# Side-chain edits in an antibody Fv modelled against TIFA

The target is TRAF-interacting protein with FHA domain-containing protein A (TIFA) from Sauria. The site consists almost entirely of loops and is rich in arginine and lysine.

Target sequence: MTSFEEAETEETVTCLHMTFYHPCQEDKMMFRCLNFCKREQVRADEMAKFGRDSNVCHYNLMDTRVSRIQFSLQFYRKLNSSEFCFEIKNMSKKTKLIVDQTELGYLNKIDLPWKCIICFGDYQILAEVQEGESVDYFETYLHLAEVPILQERCLPSLQPIPENGISSSLFPSQGKSPTETDENESC

Starting Fv: VH: EVQLVQSGAEVKKPGSSVKVSCKASGGIFRDLSYSWVRQAPGQGLEWMGAIILINGTTNYAQKFQGRVTITADESTSTAYMELSSLRSEDTAVYYCARRNLMIDEGYYWGQGTLVTVSS VL: NFMLTQPHSVSESPGKTVTISCTRSSGNMGEQDLQWYQQRPGSAPTTVIYEGDIRHSGVPDRFSGSIDSSSNSASLTISGLKTEDEADYYCQSEDADEFIAVFGGGTKLTVL

The predicted pose of the binder on its target:
């Protein structure tokens, strides 16, 4: 009369989707050590590390321009909330880490938006969080982009609005049309 | 503020073994990597091997494979290098070098340990 | 299996700039974790540059490192040369696939 365990066996697991791009990815093969198109479980108490050092990093970027540890992700539940997020931290003195328009120096950190673009050097990573209910682990699912994710989204963090004018609009919405044939903003 | 203190000088006979210690201050033990490097009199630096504590991996230079053993002890924050079957050409200063793999830094070096192998 | 070649010695006057080269015999220098060490007579080495171009803690900004992939070499540059810079300088590279390190032969810098 009580077989609800058999009827209630599947719990959704938070999944971090990451789509990688680098303009030299075919020529330099920097992503050759990543497992694309495969869901992998990661313990919630582990700091997931990205970088060149295969002894330390969970996700290896085989490129000498990448630091031994370039950045880290820490999965956690927000204080007084049922909401989960990922804290990203820049672990490199060599390059800045840009999350959408926020620039992070060495050891600076923020919570990832549920959908964002992470940039450092010429790398672009589209990160998308598919929320689930498990607290003990999360999953990663890696994708490889064959075209740039966004041509101009990797800008430094917010710029003060300088000149007088006060309009701070960037209008490709209609300003410079040809660049739109690149449609790289679809993401 | 990283300090590496190595054990004192040793005089050994051919065919024996030597074990040099390297005690480090600071840092989380498993975050560390230790390399061992020697320098014969009037010569350059020669890499012998390393231990990477996060996964326990050891790597040795081909020249020393089979004669060198690198270990570490968490309770004392000490790394060790043991070289067996000593020969006169093993006379050198032996250095340890430490790197914290979890932060962006280079190596810190110990003061060196002179090992003299004399017949 | 590769070698790192450095000039045996270099010299230059105080206040001038010197460059010490480190050339890799095979493989790609640009894919390496390159270190530069300074060793004064009778002393242990100290790290000057790591990861090709990052100054170690406490190293003056007149020391700089670079990598030139076209010549498969690295360079240590010391500007505003001082007499205390007189030392032996070693480059070191690690093989990314095997975690094996190799030292260059060392360069004696004399400040005249």
């Amino acid at each position: 009369m009580t077989s609800f365990e058999e009827a209630e066996t599947e719990e959704t697991v938070t999944c971090l989707h990451m789509t990688f791009y680098h303009p030299c990815q075919e020529d330099k093969m920097m992503f050759r050590c990543l497992n694309f198109c495969k869901r992998e479980q990661v313990r919630a108490d582990e700091m997931a590390k990205f970088g060149r050092d295969s002894n330390v990093c969970h996700y290896n970027l085989m490129d000498t321009r990448v630091s031994r540890i370039q950045f880290s992700l820490q999965f956690y539940r927000k204080l007084n909330s049922s909401e989960f997020c990922f804290e990203i931290k820049n672990m490199s003195k060599k390059t800045k880490l840009i999350v959408d328009q926020t620039e992070l120096g060495y050891l600076n950190k923020i919570d990832l938006p549920w959908k964002c673009i992470i940039c450092f050097g010429d790398y672009q990573i589209l990160a998308e969080v598919q929320e689930g209910e498990s607290v003990d682990y999360f999953e990663t699912y890696l994708h490889l982009a064959e075209v740039p994710i966004l041509q101009e989204r990797c800008l430094p963090s917010l710029q003060p609005i300088p000149e007088n004018g006060i309009s701070s609009s960037l209008f490709p919405s209609q300003g410079k049309s040809p660049t739109e044939t690149d449609e790289n903003e679809s993401c | 503020e990283v300090q590496l203190v190595q054990s004192g000088a040793e005089v050994k006979k051919p065919g024996s073994s030597v074990k040099v210690s390297c005690k480090a201050s600071g840092g989380i033990f498993r975050d560390l990597s230790y390399s061992w490097v020697r320098q014969a009199p009037g010569q350059g630096l020669e890499w012998m091997g390393a231990i990477i504590l996060i996964n326990g991996t050891t790597n040795y230079a081909q020249k020393f494979q089979g004669r060198v053993t690198i270990t570490a002890d968490e309770s004392t924050s000490t790394a060790y290098m043991e070289l067996s079957s000593l020969r006169s050409e093993d006379t050198a200063v032996y250095y340890c070098a430490r790197r914290n793999l979890m932060i962006d830094e280079g190596y810190y070096w110990g003061q060196g340990t002179l090992v003299t192998v004399s017949s | 299996n590769f070698m790192l070649t450095q000039p045996h010695s270099v010299s230059e006057s105080p206040g001038k700039t010197v460059t010490i080269s480190c050339t890799r015999s095979s493989g790609n220098m640009g894919e390496q974790d390159l270190q530069w060490y300074q060793q004064r007579p009778g002393s242990a080495p100290t790290t000057v540059i790591y990861e090709g171009d990052i100054r170690h803690s406490g190293v003056p900004d007149r020391f700089s490192g670079s990598i030139d992939s076209s010549s498969n070499s690295a360079s240590l540059t010391i500007s505003g040369l001082k007499t205390e810079d007189e030392a032996d300088y070693y480059c070191q590279s690690e093989d990314a696939d095997e975690f094996i390190a190799v030292f260059g032969g060392g360069t004696k810098l004399t400040v005249l």

Residues are numbered sequentially along the heavy chain (HC) and light chain (LC), not by an antibody scheme. Binding has not been measured, and all structures and outcomes are computed predictions. Each variant is built on the running best and compared with it.

## The third CDR loops

LC A96->L is predicted to be advantageous. Alanine at this CDR-L3 position makes no steady target contact, whereas leucine lies against target R52 and D53. The longer side chain probably spans a gap that a methyl group cannot. The edit is carried forward.

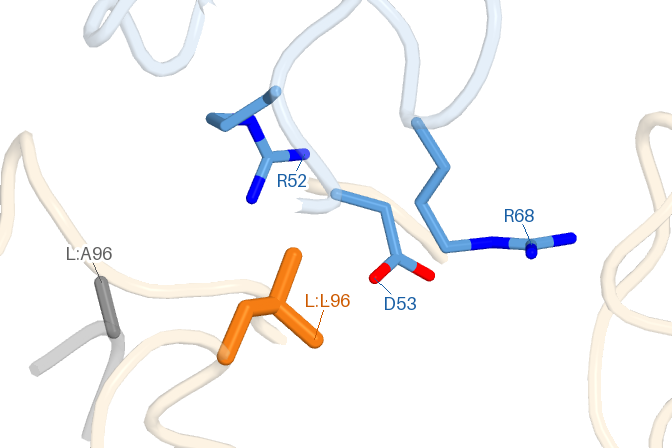
LC A96->L with target R52, D53 and R68, showing the old side chain in gray, the new one in orange and target residues in blue. The close-ups each come from a single predicted structure, whose polar contacts are dashed; the description keeps to bonds found in a majority of the models.

HC R99->W with HC D104->E, both in CDR-H3, gives a better predicted binder. Tryptophan keeps the contact with target R68 while removing a positive charge beside it. Glutamate retains aspartate's backbone-mediated hydrogen bonds with target K93 and Y106, and its packing moves from K93 and Y106 to S92 and K93. LC L96 also gains a backbone hydrogen bond to target N55. Reduced repulsion and longer reach may both contribute, and both edits enter the running best.

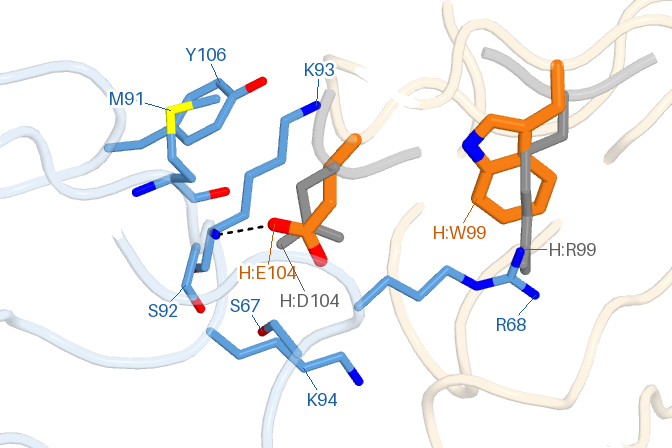
HC R99->W and HC D104->E with target S67, R68, M91, S92, K93, K94 and Y106.

## CDR-L2 and CDR-L1

LC I54->L, in CDR-L2, is predicted to be advantageous and is kept. Both isomers rest against target K93 and K94, so the contacts do not explain the gain. Leucine's branching may fit the lysines' aliphatic stems better.

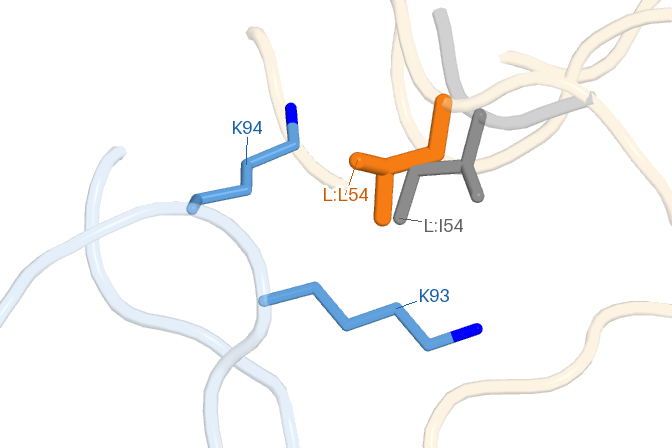
LC I54->L beside target K93 and K94.

In CDR-L1, LC Q32->F is predicted to be tolerated, with little net change. Glutamine lies along target R52, R65, V66, S67 and K94, with backbone-mediated hydrogen bonds to R52 and R65. Phenylalanine only grazes target T64, and LC Y50 loses its hydrogen bond to target K93. New contacts, including a salt bridge from LC D33 to target R68, may compensate. The running best is unchanged.

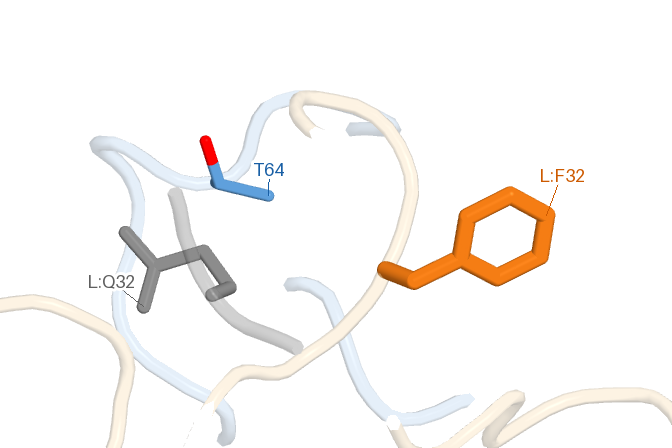
LC Q32->F near target T64, with the old binder laid onto the new pose.

## Around target R68 and K93

Combining HC W99->E with LC L96->S yields a poorer predicted binder. Glutamate replaces tryptophan's packing against target R68 with a salt bridge. Serine gives up leucine's contacts with target D53, N55 and R68 and only brushes S54. The pose shifts, and LC E94 loses its own bridge to target R68. An added charge pair apparently cannot offset these losses, although the edits' shares are unresolved. Neither is kept.

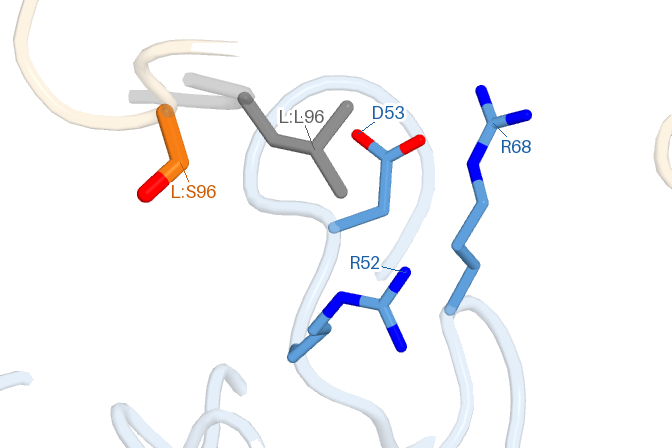
LC L96->S with target R52, D53 and R68.

LC E51->Q with LC L96->A is predicted to be strongly damaging. In CDR-L2, glutamine preserves the backbone hydrogen bond to target K94 but loses the salt bridge to R68. Alanine forfeits leucine's packing and hydrogen bond, leaving faint contact with target R52, S54 and N55. The first variant suggests that losing leucine accounts for some of the drop, and the missing charge may add to it. Both edits are dropped.

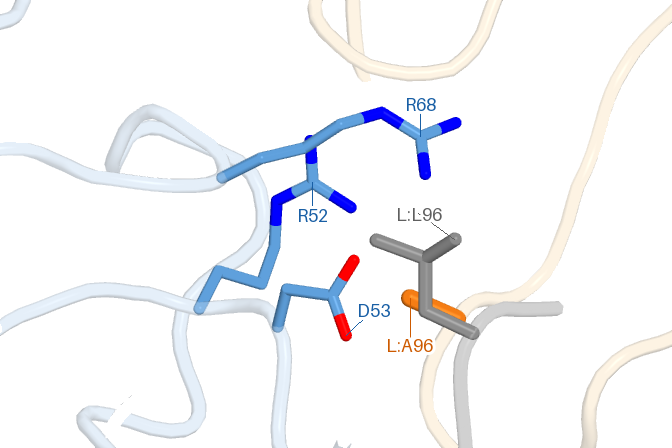
LC L96->A with target R52, D53 and R68.

The framework edit LC Y50->R makes a far poorer predicted binder. Tyrosine hydrogen-bonds to target K93, whereas with arginine the Fv cannot be placed reliably on the target. Repulsion from the lysine is plausible, but no dependable contacts are available to confirm it. Tyrosine stays.

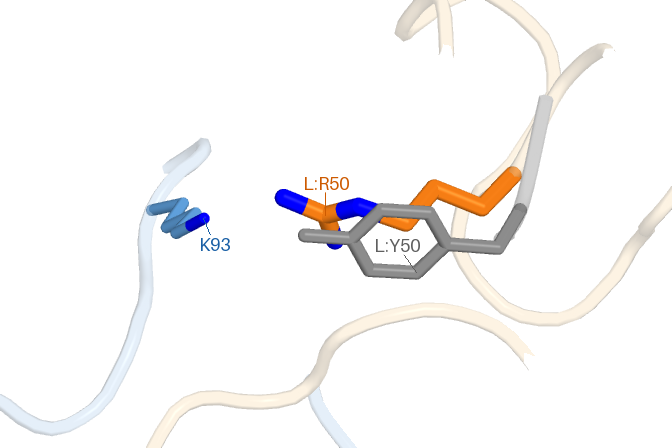
LC Y50->R with target K93.

LC E94->D, in CDR-L3, is predicted to be damaging and is not adopted. Either acid forms a salt bridge with target R68, but with aspartate HC M102 loses contact with target I69 and LC L96 loses its hydrogen bond to target N55. Holding the bridge with a shorter side chain may pull other contacts out of alignment.

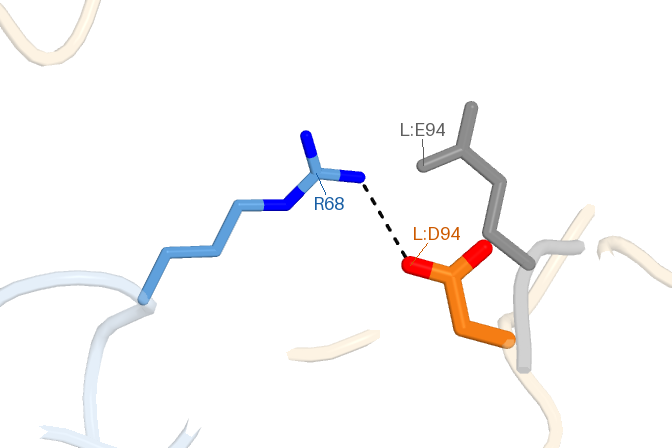
LC E94->D beside target R68.

## The heavy-chain loops and CDR-L1

HC L53->I with LC Q32->D is predicted to be tolerated, without gain. HC position 53, in CDR-H2, has no steady target contact with either side chain. Aspartate reduces glutamine's broad network to marginal contact with target R52 and T64. As with phenylalanine, LC D33 gains a salt bridge to target R68, which may cushion the loss. Neither edit is carried forward.

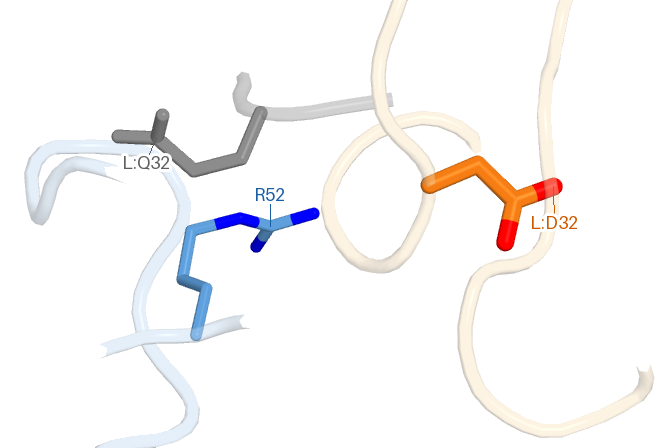
LC Q32->D near target R52, with the old binder superposed on the new pose.

HC N55->S, in CDR-H2, gives a comparable predicted binder. The asparagine hydrogen-bonds to the backbone of target N55, which the shorter serine scarcely reaches. This bond therefore seems to contribute little. The running best keeps asparagine.

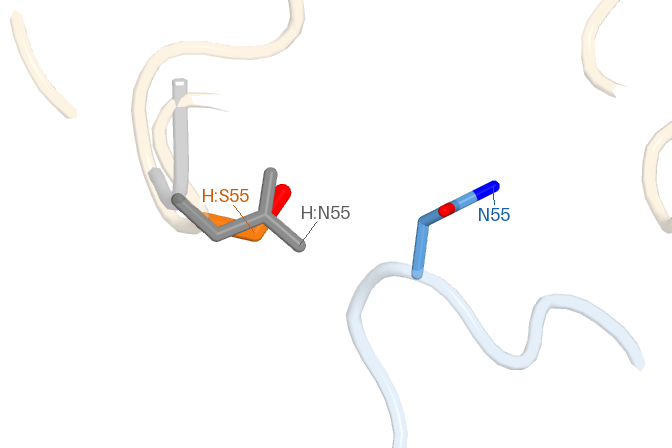
HC N55->S beside target N55.

Together, HC E104->T and LC E31->Q are predicted to be strongly damaging. Glutamate at HC 104 engages target S67, S92, K93 and Y106, whereas threonine keeps only a backbone hydrogen bond to K93. LC position 31 makes only glancing contacts before and after, though neighboring LC Q32 loses its hold on target R65. The contacts suggest that short, branched threonine is the larger cost, but no variant isolates it. Both edits are discarded.

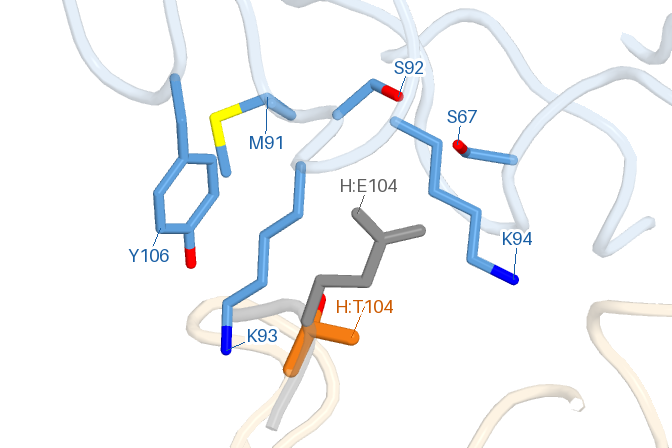
HC E104->T with target S67, M91, S92, K93, K94 and Y106.

LC Q32->R is predicted to be tolerated and leaves the running best in place. Arginine reproduces most of glutamine's contacts, including the hydrogen bonds with target R52 and R65, and LC E31 gains contact with target R65. It also brings a positive charge near target K94, which may cancel any benefit.

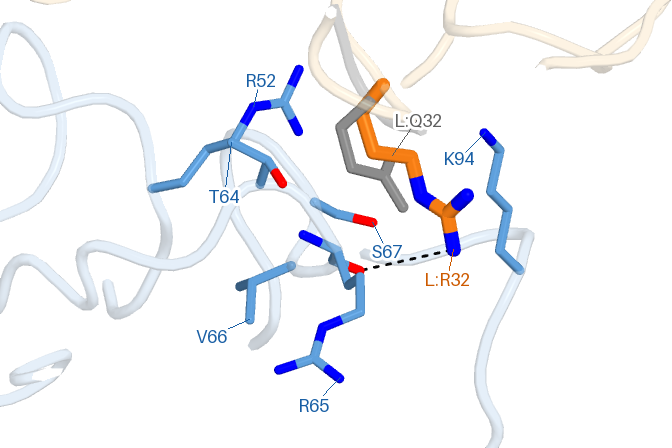
LC Q32->R with target R52, T64, R65, V66, S67 and K94.

Pairing HC I52->S with LC G30->H produces a far poorer predicted binder. In CDR-H2, serine loses isoleucine's packing against target N55. In CDR-L1, histidine settles against target T64, which glycine hardly meets. The pose shifts, and although LC E31 gains a salt bridge to target K94, HC E104 loses its hydrogen bond to target S67 and much of its contact with K93. Removing bulk in one loop while adding it in another may tilt the Fv. Neither edit is retained.

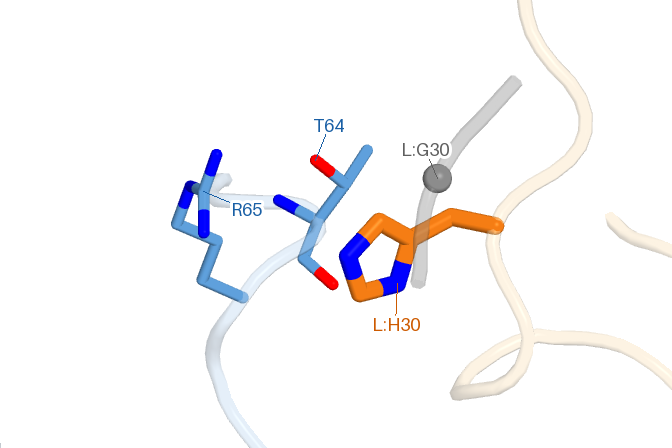
LC G30->H with target T64 and R65.

## Around target R52 and M62

LC Q32->R with LC D97->S gives a similar predicted binder and is not adopted. Arginine again preserves glutamine's network, here adding a hydrogen bond to target S67 while lying near the like charges of R52 and K94. In CDR-L3, serine loses aspartate's contact with target M62 and only skims S54. LC E51 gains a salt bridge to target R52, so gains and losses may balance.

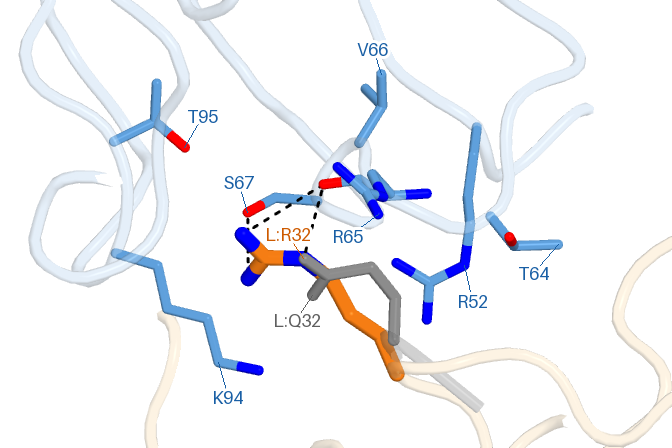
LC Q32->R with target R52, T64, R65, V66, S67, K94 and T95.

LC D33->W, in CDR-L1, is predicted to be strongly damaging. A salt bridge to target R52 gives way to ring contacts with R52 and R68. LC L96 loses contact with target R68, as does HC M102 with target I69. The cost probably reflects both lost charge and crowding by the indole, and aspartate stays.

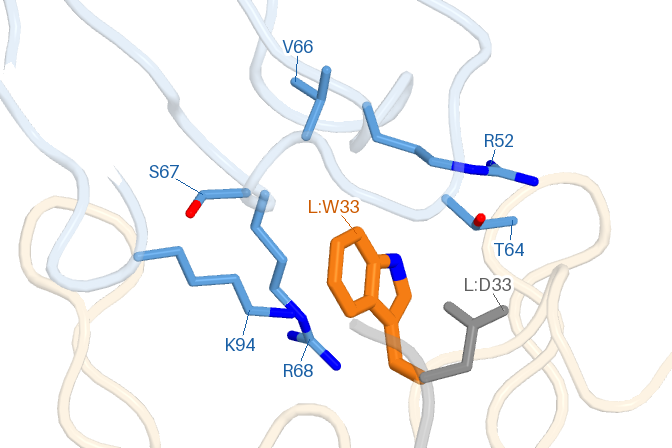
LC D33->W with target R52, T64, V66, S67, R68 and K94.

## The whole interface

The best design overall carries HC R99->W, HC D104->E, LC I54->L and LC A96->L. It is a far better predicted binder than the starting Fv, and its interface is modelled with moderate confidence.

Final Fv: VH: EVQLVQSGAEVKKPGSSVKVSCKASGGIFRDLSYSWVRQAPGQGLEWMGAIILINGTTNYAQKFQGRVTITADESTSTAYMELSSLRSEDTAVYYCARWNLMIEEGYYWGQGTLVTVSS VL: NFMLTQPHSVSESPGKTVTISCTRSSGNMGEQDLQWYQQRPGSAPTTVIYEGDLRHSGVPDRFSGSIDSSSNSASLTISGLKTEDEADYYCQSEDLDEFIAVFGGGTKLTVL

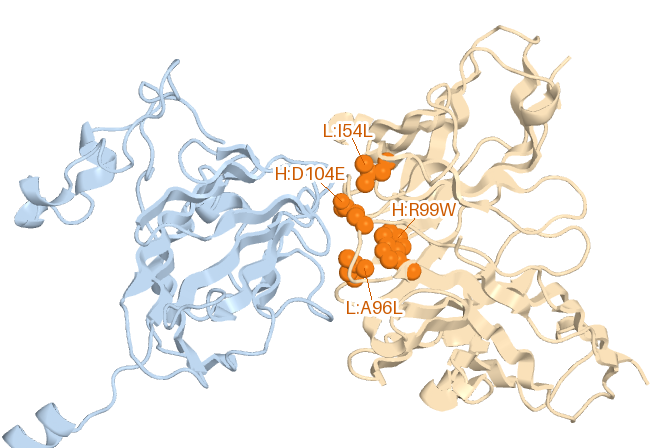
The final complex, with the target in pale blue, the binder in pale orange and side chains that differ from the start as orange spheres.

The predictions favor meeting this basic site with acids flanked by nonpolar side chains. LC D33 pairs with target R52, LC E51 and E94 with target R68, and the untested LC D53 with target K94. Length appears to matter at LC 94, where glutamate outperforms aspartate. Single edits support leucine at LC 54 and 96, and tyrosine at LC 50. Tryptophan at HC 99 and glutamate at HC 104 are also favored, though only on the evidence of paired edits.

LC 32 accepts aromatic, acidic and basic side chains despite glutamine's extensive contacts, and HC 55 accepts serine. The predictions disfavor arginine at LC 50, tryptophan at LC 33, small residues at LC 96, and combinations that weaken the network around HC E104 or remove the light chain's salt bridges to target R68.